User: The target is a stress-response A/B barrel domain-containing protein: MPTSTGPHLVHCVYFRLKDRTEANVTALVDACKQYLNVQAGILYFAAGRLAKDLNRAVNVQDWDVALTIVFVDSAHHDAYQDDPTHQRFIDENRETWDSVRVFDSLVDPA
The starting minibinder is: QNFSGKFSEELLEFFGRMYNELWELGAKELKKRILEAAKSRGYSQEEAEYLYFEAYKHSDYQI

In silico complex, binder last:
Amino acid sequence: MPTSTGPHLVHCVYFRLKDRTEANVTALVDACKQYLNVQAGILYFAAGRLAKDLNRAVNVQDWDVALTIVFVDSAHHDAYQDDPTHQRFIDENRETWDSVRVFDSLVDPA
Amino acid sequence: QNFSGKFSEELLEFFGRMYNELWELGAKELKKRILEAAKSRGYSQEEAEYLYFEAYKHSDYQI
Repeated sequence: MPTSTGPHLVHCVYFRLKDRTEANVTALVDACKQYLNVQAGILYFAAGRLAKDLNRAVNVQDWDVALTIVFVDSAHHDAYQDDPTHQRFIDENRETWDSVRVFDSLVDPA
Repeated sequence: QNFSGKFSEELLEFFGRMYNELWELGAKELKKRILEAAKSRGYSQEEAEYLYFEAYKHSDYQI
């Protein structure tokens, strides 16, 4: 497998929408897929919605759209942040966000 | 155009702070205000767009 060397950077972003309809959730998920899966060095890319049925006390449910990207290293994350399509995604969608939270971790592949 | 190295770190940090201060205005107004501030300093449209991108990069709101 080509992912044996680490550490990799896992970039997790959780968006809460101002208007939390299913149509708006779908639109943001589609925008993530359209604009953001463009850089070399992305090992895993997924965008989706809150799994509402998982509602134990430890489940955080105050968001609507999750973006998960695993970059091979920090340099490829930096290239992603530098990409004009990333800025275009923000410019076109930021008005719909009530909040955004980012969780970045360095991980060692098993 | 490649503007790397043309602008001082102090200037880029200034625009980064402006990005932070204006975040709550929403994306359209934020961009408008940053571009206007750059153009008022005598920068071209292309330079202003670069400074807007660098403001994002020097802000607390990188996502």
Where is the site?

Model: It spans the target's helical residues Tyr80, Gln81, Asp82, Pro84, His86, Gln87, Ile90, Asp91, Arg94 and Glu95, strand residues His11, Val13, Val100 and Val102, and loop residue Trp97. All structures and changes in binding here are predictions, not measurements.

User: What do the binder loop swaps F3Y and Q62R do?

Model: They are predicted to be neutral, so the start remains the running best. Neither design has a reliable placement on the target, leaving no contacts to interpret.

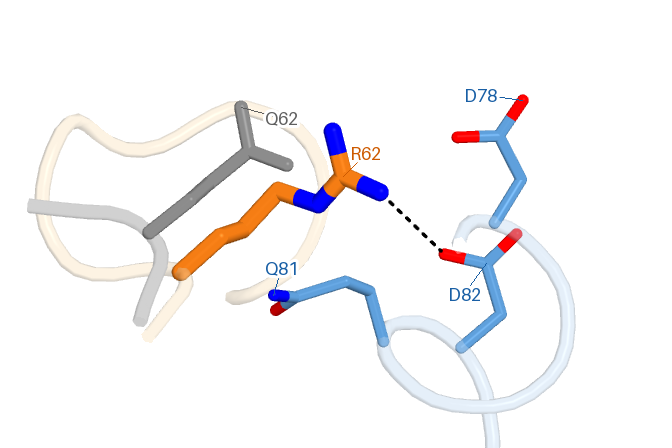
Q62R, with the old side chain gray, the new one orange, and target Asp78, Gln81 and Asp82 blue. The close-ups each come from a single predicted structure, whose polar contacts are dashed; the text goes by what most predictions agree on, which may be fewer bonds.

User: And G26K in a loop, with F53K in helix 3?

Model: This step scores level with the start and is dropped. It adds positive charge and removes an aromatic ring, but the pose stays uncertain.

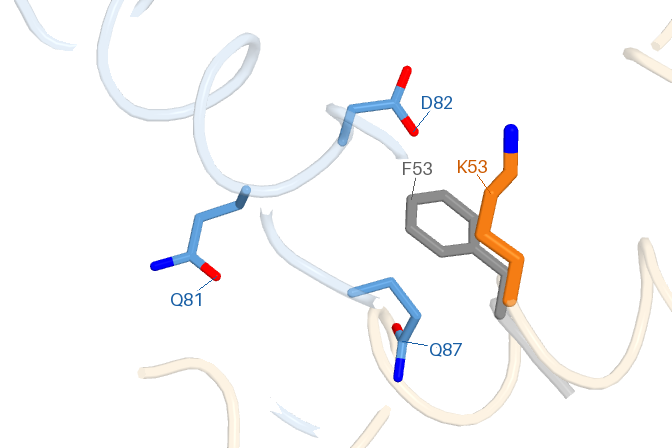
F53K with target Gln81, Asp82 and Gln87.

User: What about Q62R alone?

Model: It is predicted to be neutral and is not kept. A positive charge at binder position 62 is not enough to settle the pose.

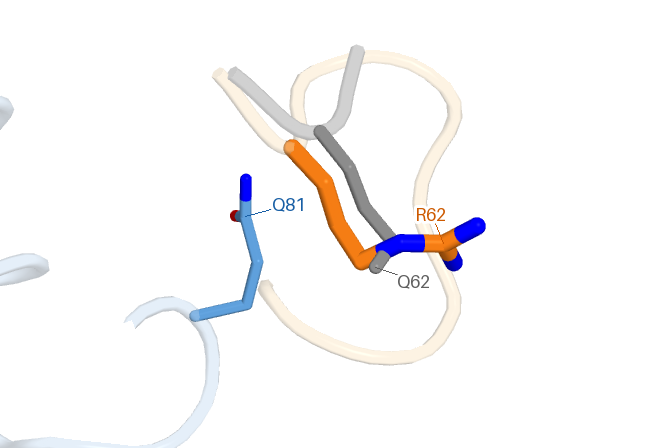
Q62R with target Gln81.

User: How does G26W fare with K57H, in helix 3?

Model: The pair scores below the start. A flexible loop glycine becomes bulky and a lysine becomes mostly uncharged, but no dependable contacts show which matters.

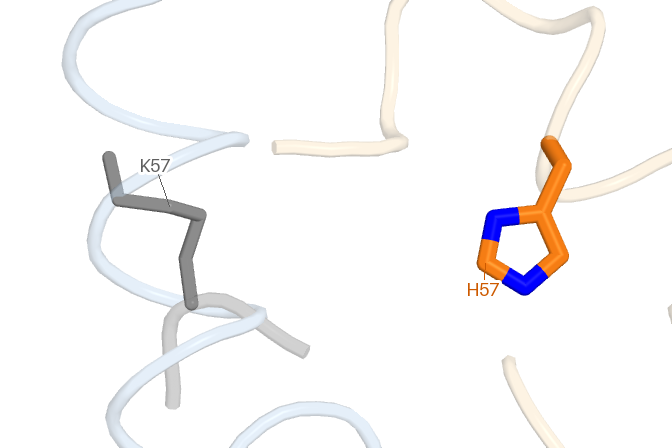
K57H, with the old binder laid onto the new pose and no target residue close enough to draw.

User: And K31R, in helix 2, with F53D?

Model: Together they are predicted to be deleterious. Arginine preserves a positive charge, while aspartate replaces a hydrophobic ring with an acid. With the pose unresolved, neither can be blamed.

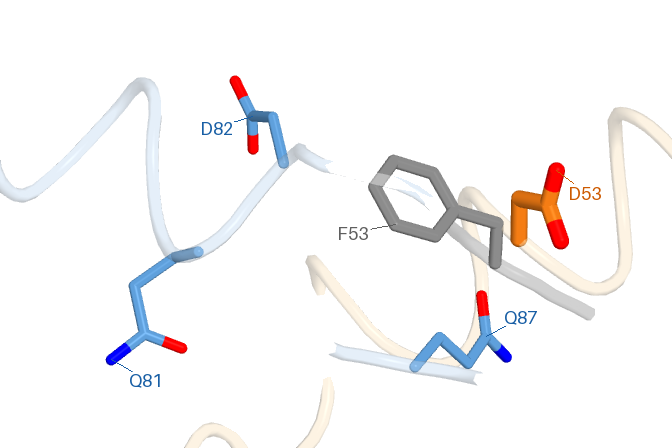
F53D with target Gln81, Asp82 and Gln87.

User: What does Y56E do in helix 3?

Model: It is predicted to destabilize the complex. That suggests the binder's tyrosine offers something glutamate cannot, though the placement is too uncertain to say what.

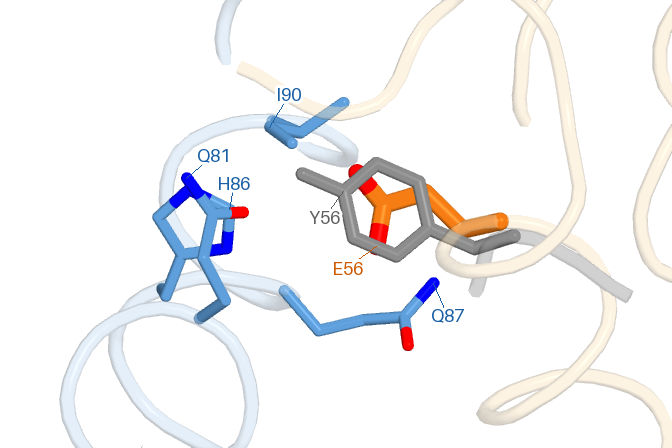
Y56E with target Gln81, His86, Gln87 and Ile90.

User: How about F53M?

Model: It scores about the same as the start and is set aside. Methionine keeps the position hydrophobic, and the pose remains unsettled.

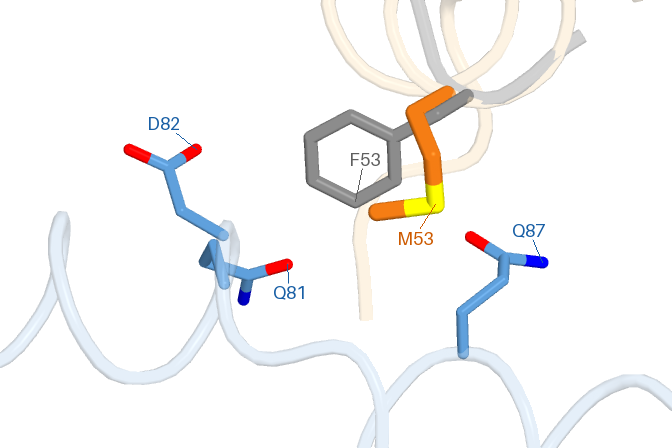
F53M with target Gln81, Asp82 and Gln87.

User: And the loop swap A27Q with F53T?

Model: The prediction is neutral, so the start stays. Both binder positions become more polar, without yielding a trustworthy pose.

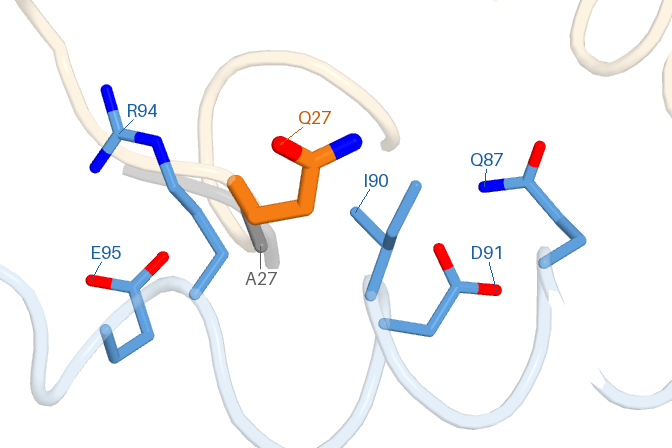
A27Q with target Gln87, Ile90, Asp91, Arg94 and Glu95.

User: What happens with I63A, at the binder's C-terminus?

Model: This swap is predicted to be deleterious. Alanine offers much less hydrophobic surface, a plausible cause, although there are no reliable contacts to confirm it.

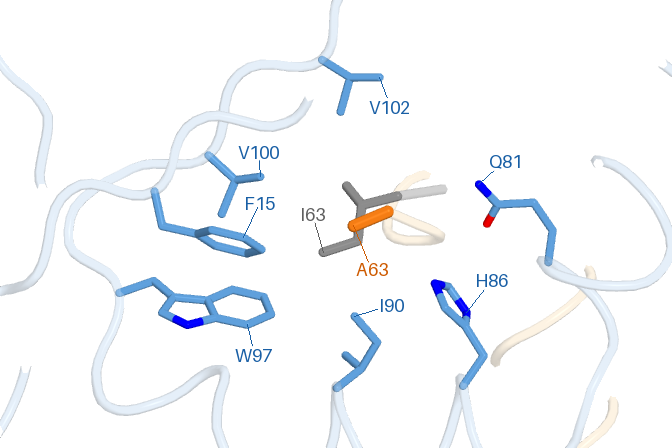
I63A with target Phe15, Gln81, His86, Ile90, Trp97, Val100 and Val102.

User: And A27L with I63V?

Model: They score below the start. One loop side chain grows and the terminal one shrinks, and the uncertain pose cannot separate their effects.

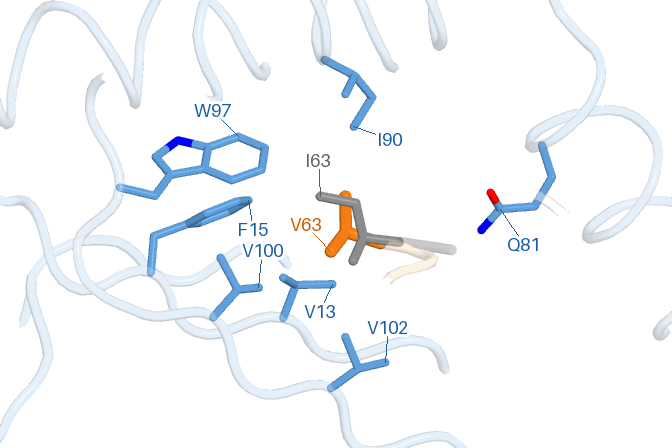
I63V with target Val13, Phe15, Gln81, Ile90, Trp97, Val100 and Val102.

User: What about the loop swaps E29N and Q62K?

Model: They are predicted to stabilize the complex greatly, and this becomes the running best. The binder now has a well-defined pose. Its Asn29 backbone hydrogen-bonds to target Glu95, while its Lys62 rests against target Gln81 and forms a salt bridge with Asp82.

Removing a negative charge near target Glu95 may relieve repulsion, and lysine suits an acidic neighbor. Yet arginine at binder position 62 was neutral alone, so charge there is unlikely to be the whole explanation. Neither swap can take sole credit.

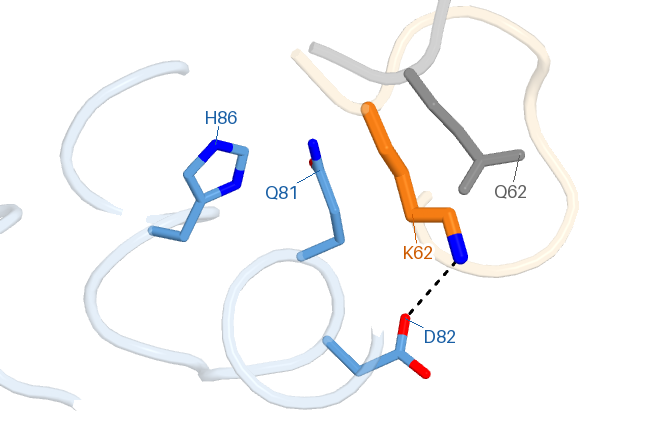
Q62K with target Gln81, Asp82 and His86.

User: On that design, what do E21L, in helix 1, and F53M do?

Model: The pair scores above the running best, and both are carried forward. Binder position 21 has no lasting target contact before or after. Binder Phe53 lay against target Pro84 and Gln87, whereas Met53 meets only Gln87.

Nearby, binder Tyr56 shifts its hydrogen bond from the backbone of target Gln81 to the side chain and gains packing against His86. Binder Ile63 loses contact with target Phe15. A better-seated tyrosine may explain the gain, but F53M alone was neutral on the start, so the credit stays with the pair.

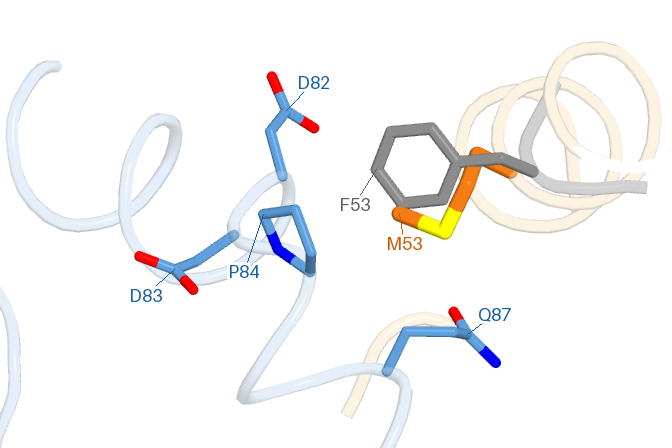
F53M with target Asp82, Asp83, Pro84 and Gln87.

User: And Y61I, in the terminal loop?

Model: It is predicted to be beneficial and joins the running best. Neither side chain touches the target consistently, but binder Tyr19 gains a hydrogen bond to target Gln87. The effect may be indirect, since local contacts do not explain it.

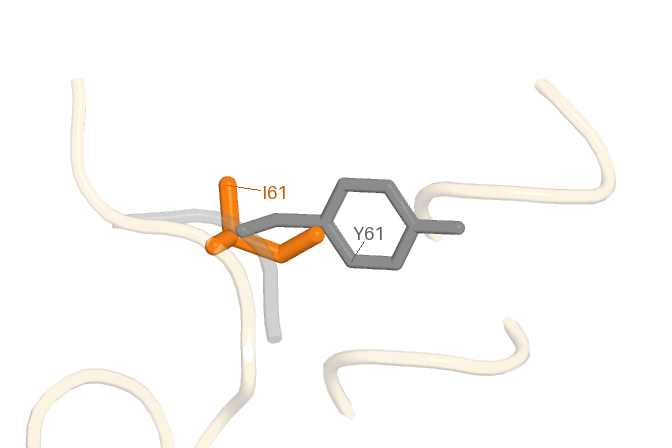
Y61I, with no target residue close enough to draw.

User: How do the adjacent loop swaps A27Q and K28H fare?

Model: They score far below the running best. Binder Ala27 made a backbone hydrogen bond to target Arg94, while Gln27 only grazes Arg94 and Glu95. Binder His28 keeps the lysine's packing against target Glu95 and adds a hydrogen bond to it.

Elsewhere, binder Tyr19 loses its bond to target Gln87, and binder Trp23 leaves target Ile90. The altered loop may unseat helix 1, at a cost the new bond cannot repay.

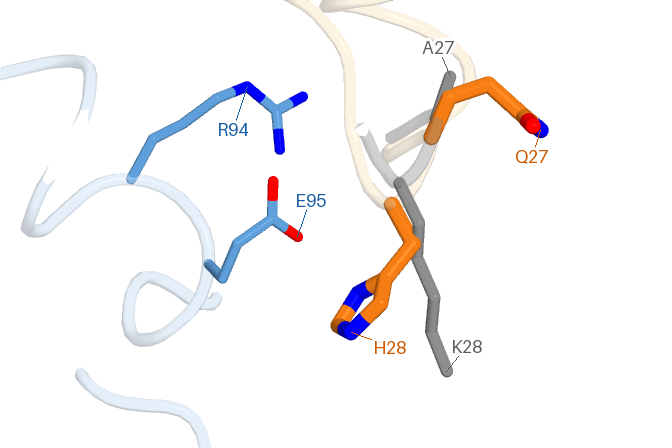
K28H and A27Q with target Arg94 and Glu95.

User: What about M53K with K62R?

Model: This step is predicted to destabilize the complex. In the running best, binder Met53 sits against target Pro84 as well as Gln87; lysine holds neither, and binder Tyr19 loses its bond to Gln87. Binder Arg62 stays against target Gln81 and makes a salt bridge to Asp82, which Lys62 no longer shows. The lost packing may outweigh that bridge, though the swaps are not separated.

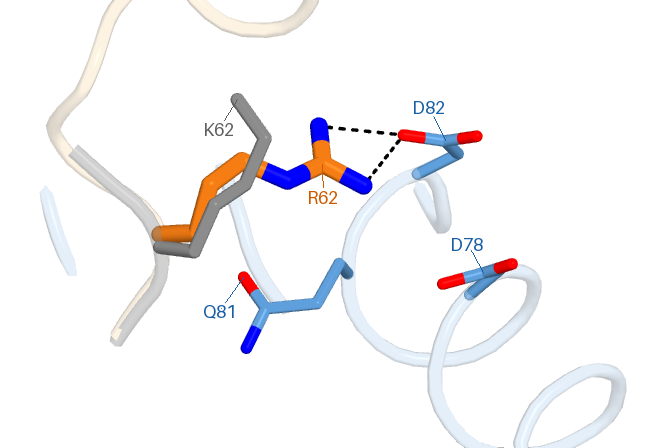
K62R with target Asp78, Gln81 and Asp82.

User: And A27M with Y56R?

Model: They are predicted to be deleterious. Binder Met27 retains the backbone bond to target Arg94. Binder Tyr56 hydrogen-bonded to target Gln81 and nestled against His86, Gln87 and Ile90. Arginine bonds to the Gln81 backbone and to His86, but keeps packing only with Gln87 and Ile90.

Binder Tyr19 and Met53 also lose their contacts with target Gln87. Taken with Y56E, this suggests the spot suits an aromatic ring better than a flexible, charged chain.

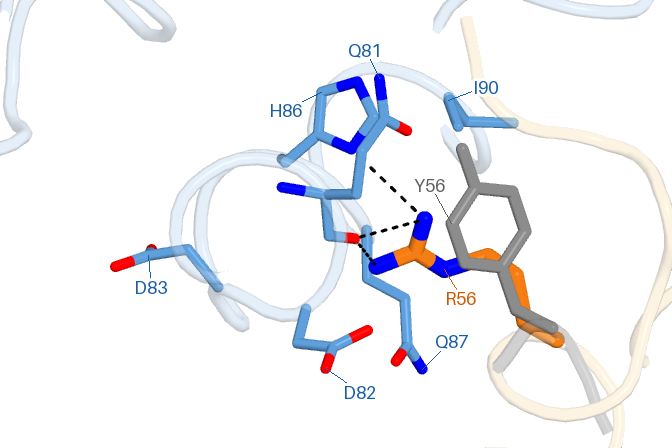
Y56R with target Gln81, Asp82, Asp83, His86, Gln87 and Ile90.

User: What do Y56G and I63V do?

Model: The design scores below the running best. Binder Gly56 merely brushes target Gln87, giving up the tyrosine's hydrogen bond and packing, and glycine may also loosen the helix. Binder Val63 keeps the backbone bonds to target His11 and Gln81 and still meets Ile90 and Val100, but no longer reaches Trp97 or Val102. Either loss could contribute, and the latter fits I63A.

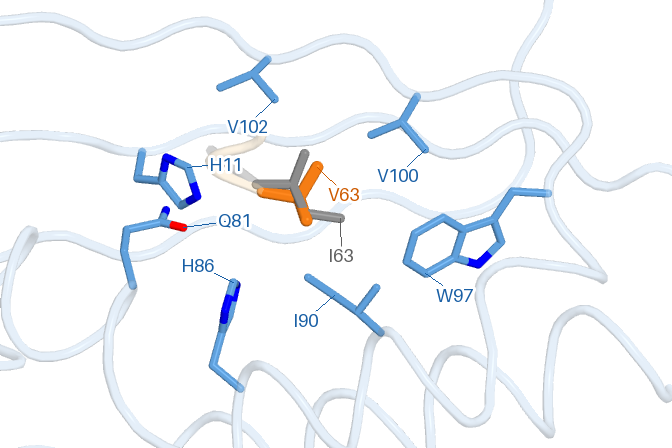
I63V with target His11, Gln81, His86, Ile90, Trp97, Val100 and Val102.

User: And L22E, in helix 1, with K57H?

Model: They are predicted to destabilize the complex severely. Binder Leu22 made a backbone hydrogen bond to target Arg94, which Glu22 hardly contacts despite its opposite charge. Binder His57 stays against target Asp82, as lysine did, and adds a hydrogen bond.

Binder Trp23 gains a backbone bond to target Arg94 and trades Ile90 for Val100, while binder Tyr19 and Ala27 lose their bonds to target Gln87 and Arg94, respectively. This suggests helix 1 shifts unfavorably, though neither swap is isolated.

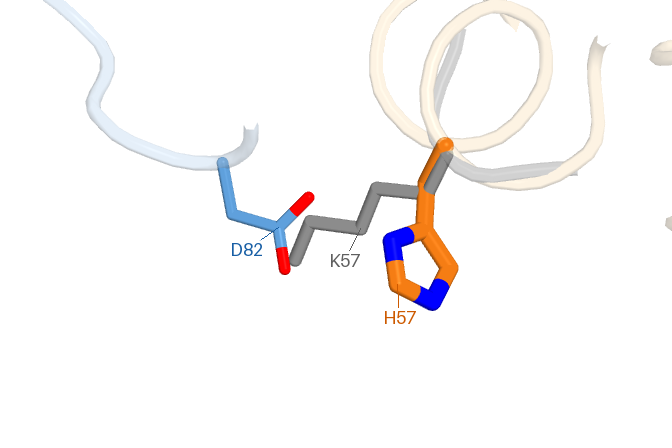
K57H with target Asp82.

User: Which design is best overall?

Model: The one carrying E21L, E29N, F53M, Y61I and Q62K, which scores far above the start and has a confidently predicted interface: QNFSGKFSEELLEFFGRMYNLLWELGAKNLKKRILEAAKSRGYSQEEAEYLYMEAYKHSDIKI

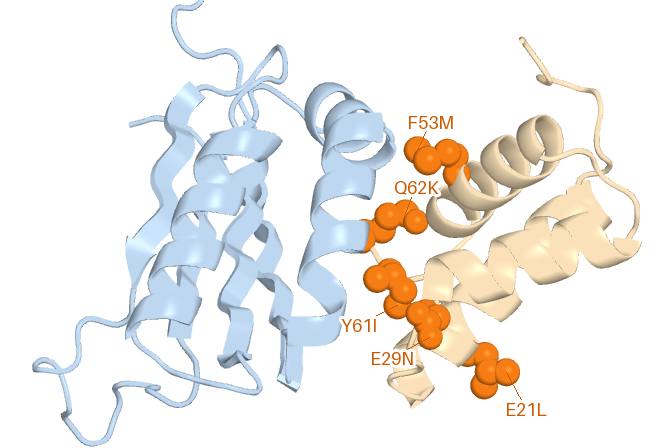
The final complex, with the target pale blue, the binder pale orange and side chains that differ from the start as orange spheres.

User: What does this target want from a binder?

Model: The predictions favor large hydrophobic side chains around target Ile90. Binder Trp23 also covers target Arg94 and Trp97, binder Tyr56 pairs ring packing with a bond to target Gln81, and binder Ile63 reaches target Trp97, Val100 and Val102. Binder Met53 adds nonpolar packing at target Pro84 and Gln87.

Polar contacts surround these. The binder's backbone at Leu22 and Ala27 holds target Arg94, and at Asn29 holds target Glu95. Binder Tyr19 and Tyr52 bond to target Gln87, and binder Lys31 and Tyr52 engage target Asp91. The predictions also favor uncharged Asn29 together with Lys62 on the binder, along with Leu21 and Ile61, which make no lasting target contact.

They disfavor shrinking binder Ile63 or replacing Tyr56 with a charged residue or glycine. Paired swaps also caution against an acid at binder position 22, lysine in place of Met53, or changing Ala27 and Lys28 together. In these models, a new hydrogen bond or salt bridge does not appear to compensate for disturbing the existing packing and backbone bonds.